# Shaping a nanobody against an archaeal SlyX family protein

The site on this archaeal SlyX family protein posed a problem of mixed chemistry. Its helices presented acidic side chains (D9, E17, E20, D41) and neutral polar ones (N13, T14, Q38) alongside hydrophobic leucines and an isoleucine. A binder had to cover nonpolar surface without leaving charged groups stranded from water.

Target sequence: MNQQEELMDSILNTDLEIIETVRSLQKENWNDENLKNQVTDLLKIHDETITKLRSLQSDDHGCDCGHDHS

Starting nanobody: QVQLQESGGGLVQAGGSLRLSCAASGRSISDYAMGWFRKAPGKEREFVAAIRRISGIPYYADSVKGRFAFSRDNAKNTVYLQMNSLKPEDTAVYYCVAAKYLLGGGYSADDFDYWGQGTQVTVSS

Backbone model:
């Protein structure tokens, strides 16, 4: 499995956990500091993973394909 | 595919403790949400505990909270269920489970794709 696929997979799983943690917060009437901290940490992980993915896509798309100078 | 093998079951007296292990192979457990379900004779499979993949935060059925502790050891590719203050009602076959994408809340057997063969836990009164 390549690194791009691993990062996409991680984003999906992080987002699923964010949704479930927010649902737990909703059940606690938004009053659970541990759950708030968990959402904050998961959002940070999401943002970091997006940054890594963007870096890989930029590096992979620098090619001289299909351009003719004739 | 991940393959799961439970061990550590046995006979224990009420009030006793037991630690279940689930060794995974074929894939790293860091790529999966992991959990434990149990089946007692004449009952449906019951959620016991699960651990979230990214945060590594465990959660439990109300009937086992405060008595059971779920942990993960990525280096050994193994998860554990420490079971304390065991009751006769805890008697069941315990199954280790895994899902790569946990699309539900993780409370239903249908939320998990990979199942071990189970290990018997018997708590005598």
């Amino acid at each position: 499995m390549n690194q791009q696929e691993e990062l996409m997979d991680s984003i999906l799983n992080t987002d699923l956990e964010i949704i479930e943690t927010v649902r737990s917060l909703q059940k606690e009437n938004w009053n659970d500091e541990n759950l708030k901290n968990q959402v904050t940490d998961l959002l940070k992980i999401h943002d970091e993973t997006i940054t890594k993915l963007r870096s890989l896509q930029s590096d992979d798309h620098g090619c001289d394909c299909g351009h003719d100078h004739s | 595919q991940v393959q799961l093998q439970e061990s550590g079951g046995g006979l224990v007296q009420a009030g006793g403790s037991l630690r279940l292990s689930c060794a995974a192979s074929g894939r790293s457990i860091s790529d999966y949400a992991m959990g434990w379900f149990r089946k007692a004779p004449g009952k449906e499979r019951e959620f016991v505990a699960a651990i979230r993949r990214i945060s590594g935060i465990p959660y439990y059925a109300d009937s086992v909270k405060g008595r059971f502790a779920f942990s993960r050891d990525n280096a050994k590719n193994t998860v554990y269920l420490q079971m304390n203050s065991l009751k006769p009602e805890d008697t069941a076959v315990y199954y280790c489970v895994a899902a790569k994408y946990l699309l539900g809340g993780g409370y239903s057997a249908d939320d998990f794709d990979y199942w071990g063969q189970g290990t018997q836990v018997t708590v005598s009164s």

Residues are numbered sequentially along each chain, without an antibody numbering scheme. Every structure described here, and every gain, loss or lack of change, was estimated by computation rather than measured. Each mutant was made from, and compared with, the current lead, the best design up to that point.

## CDR2 around target N13 and E17

The first mutation, R52W, replaced a CDR2 arginine that lay against target E17. The mutant was predicted to bind worse. It had no reliable docked position, perhaps because tryptophan offered no positive charge to the acidic surface.

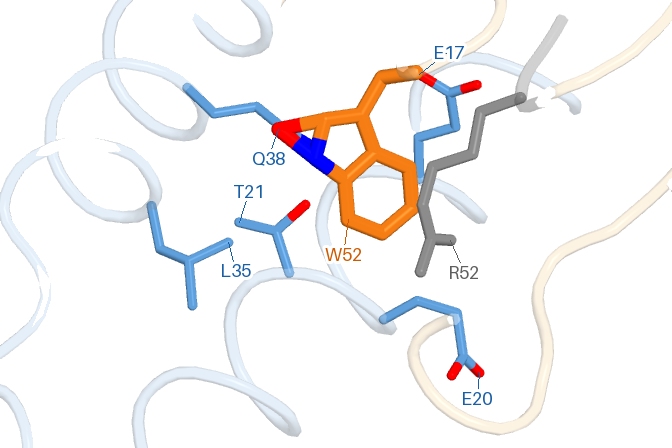
R52W near target E17, E20 and Q38, with the old side chain gray, the new one orange and target residues blue. Each close-up shows one of several predicted models, with close polar atoms joined by dashes; some don't hold up in repeat predictions, and the text doesn't count them.

R53I changed the next arginine, which touched target N13 and made a backbone hydrogen bond to E17. This was expected to enhance affinity, and the mutant became the current lead. Isoleucine kept the N13 contact without the hydrogen bond. A compact, branched side chain may have fitted there at less cost than a long, flexible one.

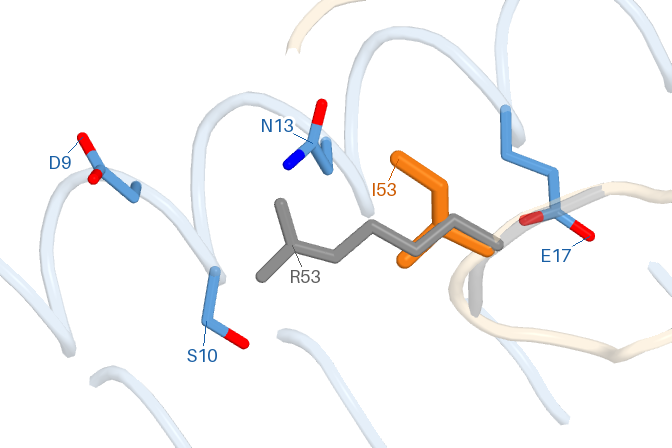
R53I beside target D9, S10, N13 and E17.

In this lead, R52 reached both E17 and E20 of the target. With R52N, the modelled interaction became much weaker. No convincing complex emerged. Like tryptophan, asparagine lacked a positive charge, which suggested that the two glutamates favored one.

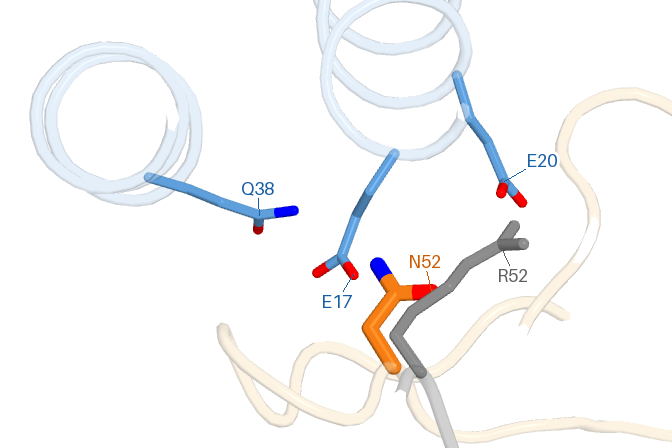
R52N facing target E17, E20 and Q38.

I54V trimmed a CDR2 side chain nestled among target N13, T14, L42 and I45, at a position whose backbone hydrogen-bonded to E17. Predicted affinity was essentially unchanged, and the lead kept isoleucine. Valine preserved all these contacts, so the extra carbon appeared dispensable.

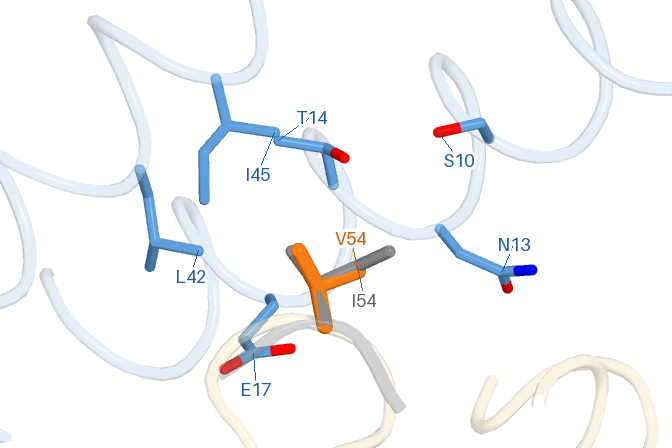
I54V among target N13, T14, E17, L42 and I45.

S55D altered a serine that hydrogen-bonded to target E17 through both backbone and side chain. The mutation was predicted to impair binding severely. The nanobody's placement became uncertain, plausibly because the new carboxylate repelled that of E17.

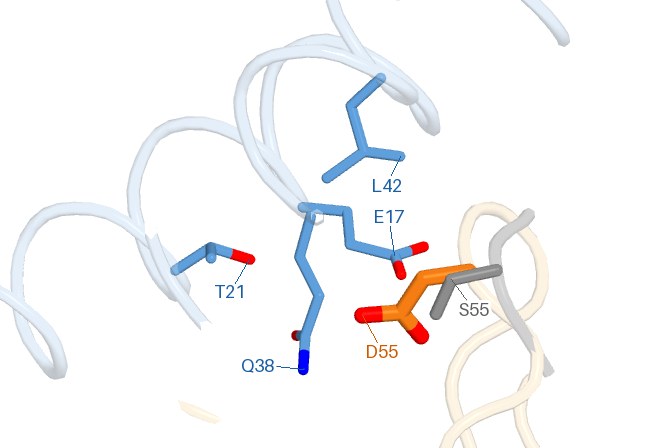
S55D overlaid on the earlier design's pose, near target E17, Q38 and L42.

I54Y put an aromatic ring in place of the isoleucine lodged between target N13, T14, L42 and I45. A large reduction in affinity was expected. The model gave no dependable binding mode, and a space that accepted isoleucine or valine was probably too tight for tyrosine.

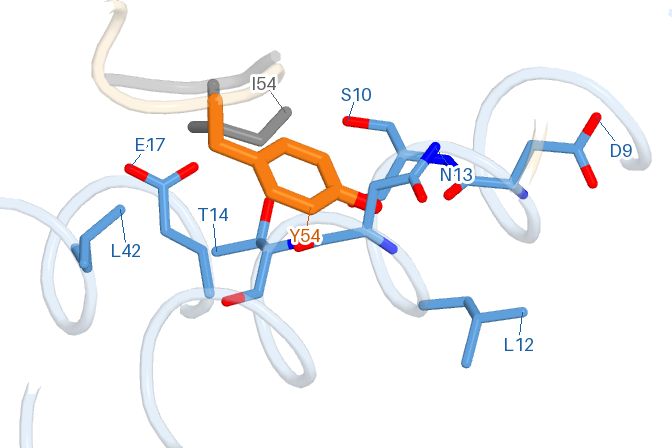
I54Y superimposed on the earlier design's pose, with target N13, T14, E17 and L42.

## CDR2 and CDR3 along target residues 9 to 17

The double mutant I53M/Y101K changed both loops. Binder I53 had touched target N13, while Y101 in CDR3 had hydrogen-bonded to D9 and rested on D9, L12 and N13. This mutant was predicted to bind worse. Methionine still met N13 and lysine formed a salt bridge with D9, but the pose shifted, position 101 left L12 and N13, and binder L103 lost target L16. The salt bridge may not have repaid the lost packing, although neither mutation could be blamed alone.

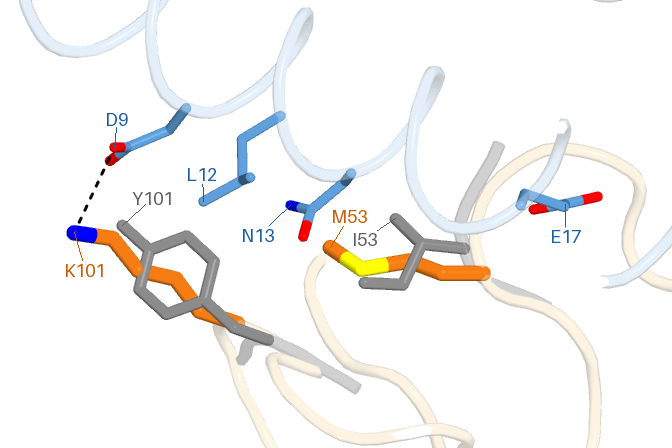
I53M/Y101K with target D9, L12, N13 and E17.

I54E introduced an acid where isoleucine had contacted target N13, T14, L42 and I45. The modelled interaction weakened sharply. No trustworthy pose remained, likely because a charge was costly to bury against hydrophobic residues and close to target E17.

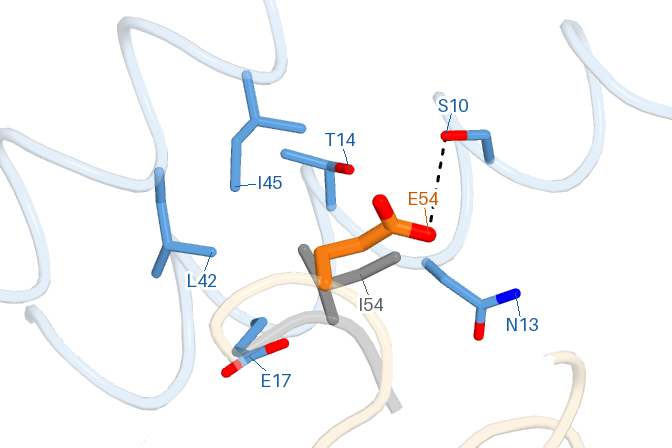
I54E surrounded by target N13, T14, E17, L42 and I45.

L102Q replaced a CDR3 leucine that only grazed target N13 and L16. The mutant was predicted to bind far worse, and it could not be docked with confidence. Such light contacts did not explain the loss; leucine may have helped to shape the loop.

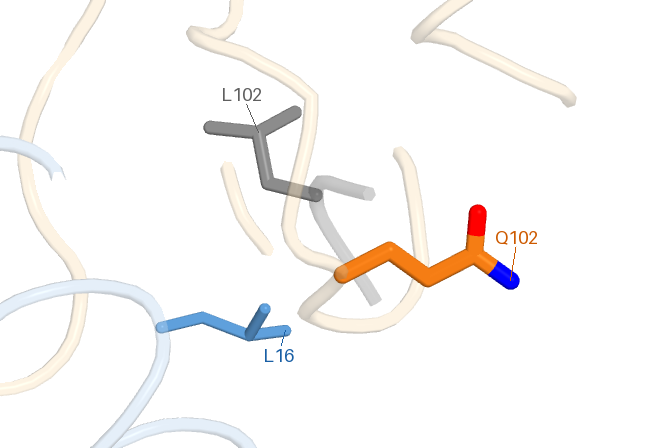
L102Q placed on the earlier design's pose, beside target L16.

L103Y changed the adjacent leucine, which leaned on target L16. It was predicted to improve binding and was carried into the current lead. Tyrosine had the same partner, so no new contact accounted for the gain, though its broad ring may have covered L16 better.

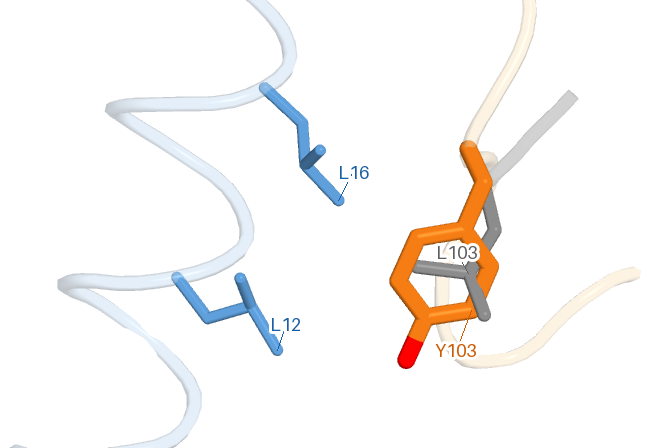
L103Y next to target L12 and L16.

## The flanks of the interface

R52N/S55D combined two earlier mutations, removing the arginine beside target E17 and E20 and the serine bonded to E17. The pair was expected to reduce affinity greatly. As with each alone, no credible pose was found. Losing a positive charge while adding a negative one presumably suited this acidic patch poorly.

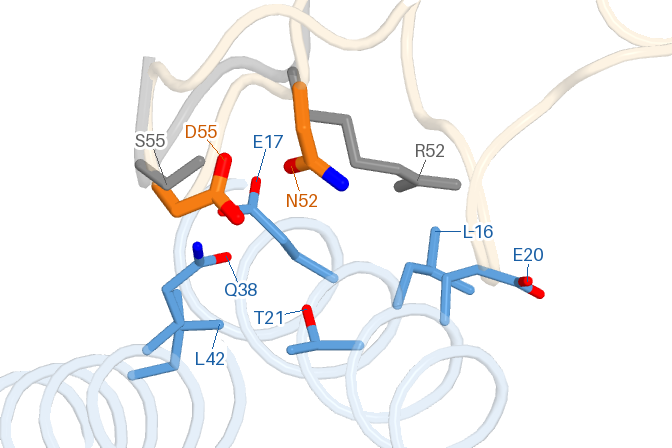
R52N/S55D overlaid on the earlier design's pose, near target E17, E20 and Q38.

I57L exchanged a CDR2 isoleucine lying on target Q38 for its isomer. The modelled interaction got weaker. Leucine still touched Q38, leaving the difference unexplained by contacts; branching nearer the backbone may have suited the loop better.

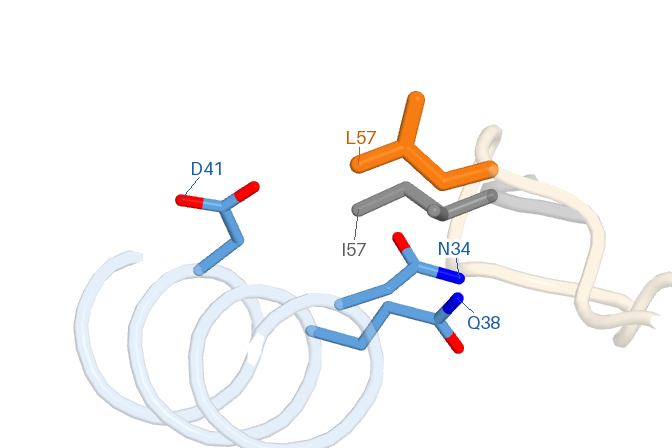
I57L with target N34, Q38 and D41, the old binder laid onto the new pose.

L102Y enlarged the CDR3 residue that brushed target N13 and L16. This mutation was predicted to impair binding greatly. Tyrosine did settle against L16, so the contacts again offered little explanation. Taken with L102Q, the result hinted that the loop depended on leucine's particular shape and nonpolar character.

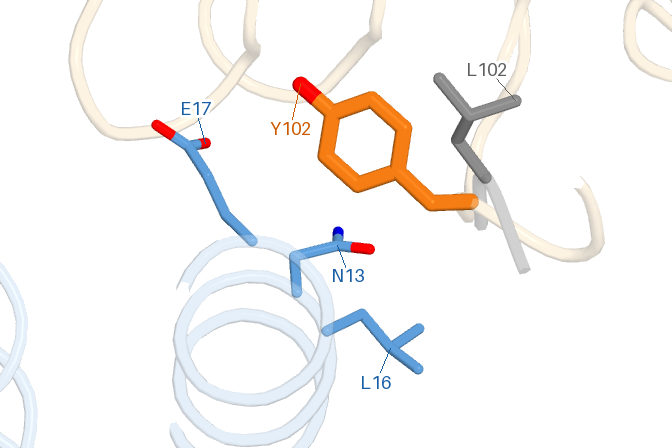
L102Y near target N13, L16 and E17.

## CDR2 between target E17 and L42

S55L/P58I replaced the serine hydrogen-bonded to target E17 and a proline with no lasting target contact. The mutant was predicted to bind better and became the current lead. Leucine gave up the side-chain hydrogen bond but kept the backbone one, and reached target Q38, D41 and L42. Binder K100 also regained a backbone hydrogen bond to target N13 that the starting design had made, while I58 found no steady partner. The added packing was a plausible cause, but replacing proline could also have changed the loop, and the two mutations were not separated.

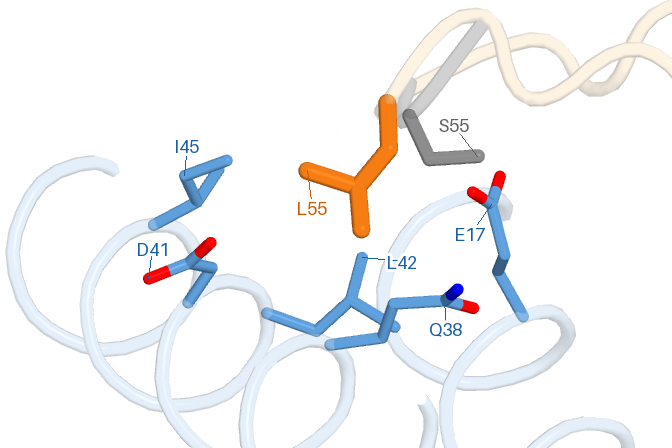
S55L among target E17, Q38, D41, L42 and I45.

I53R/L55T restored arginine where isoleucine touched target N13, and shortened the leucine spanning Q38, D41 and L42. Affinity was expected to fall steeply. Arginine still met N13. Threonine kept the backbone bond to E17, added a side-chain bond and touched E17 and L42, but lost Q38 and D41. The polar bond apparently could not offset reduced packing together with the return of the less favored arginine.

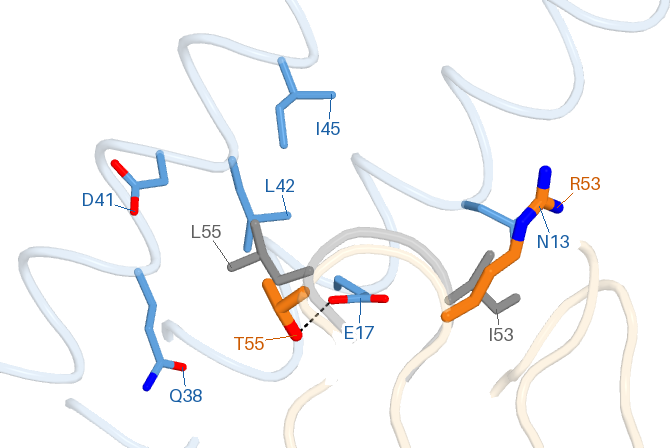
I53R/L55T with target N13, E17, Q38, D41 and L42.

I53T/L55F changed the same isoleucine on target N13 and the same leucine on Q38, D41 and L42. The modelled interaction became far weaker. The complex had no well-defined arrangement. Threonine may have been too polar or phenylalanine too bulky, but their effects could not be told apart.

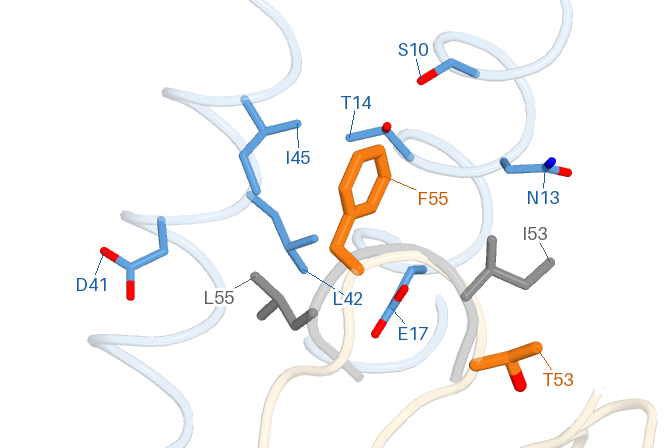
I53T/L55F near target N13, T14, E17, D41 and L42.

## What the target wants from a binder

The best design carried R53I/S55L/P58I/L103Y. It had a confidently modelled interface and was predicted to bind far better than the starting nanobody.

Final nanobody: QVQLQESGGGLVQAGGSLRLSCAASGRSISDYAMGWFRKAPGKEREFVAAIRIILGIIYYADSVKGRFAFSRDNAKNTVYLQMNSLKPEDTAVYYCVAAKYLYGGGYSADDFDYWGQGTQVTVSS

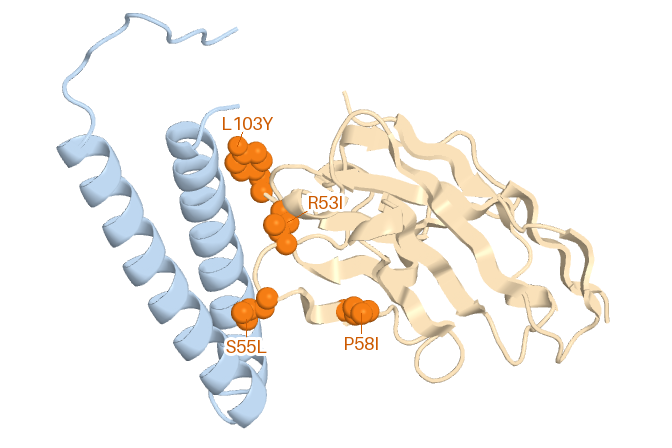
The final complex, with the target pale blue, the binder pale orange and side chains that differ from the start as orange spheres.

In CDR2, the predictions favored arginine at 52 beside target E17, followed by aliphatic side chains: isoleucine at 53 on N13, isoleucine or valine at 54 against N13, T14, L42 and I45, leucine at 55 (tested with I58) across Q38, D41 and L42, and isoleucine at 57 on Q38. The backbone at 54 and 55 supplied hydrogen bonds to target E17.

In CDR3, the preferred design used K100 for a salt bridge to target D9 and a backbone hydrogen bond to N13. It placed tyrosine at 101 on target D9 and L12, kept leucine at 102, and laid tyrosine at 103 on target L16.

The predictions argued against acids at binder positions 54 and 55, an aromatic ring at 54, loss of the arginine at 52, and replacement of L102 despite its slight contact. Overall, they favored well-fitted nonpolar packing around a few polar anchors.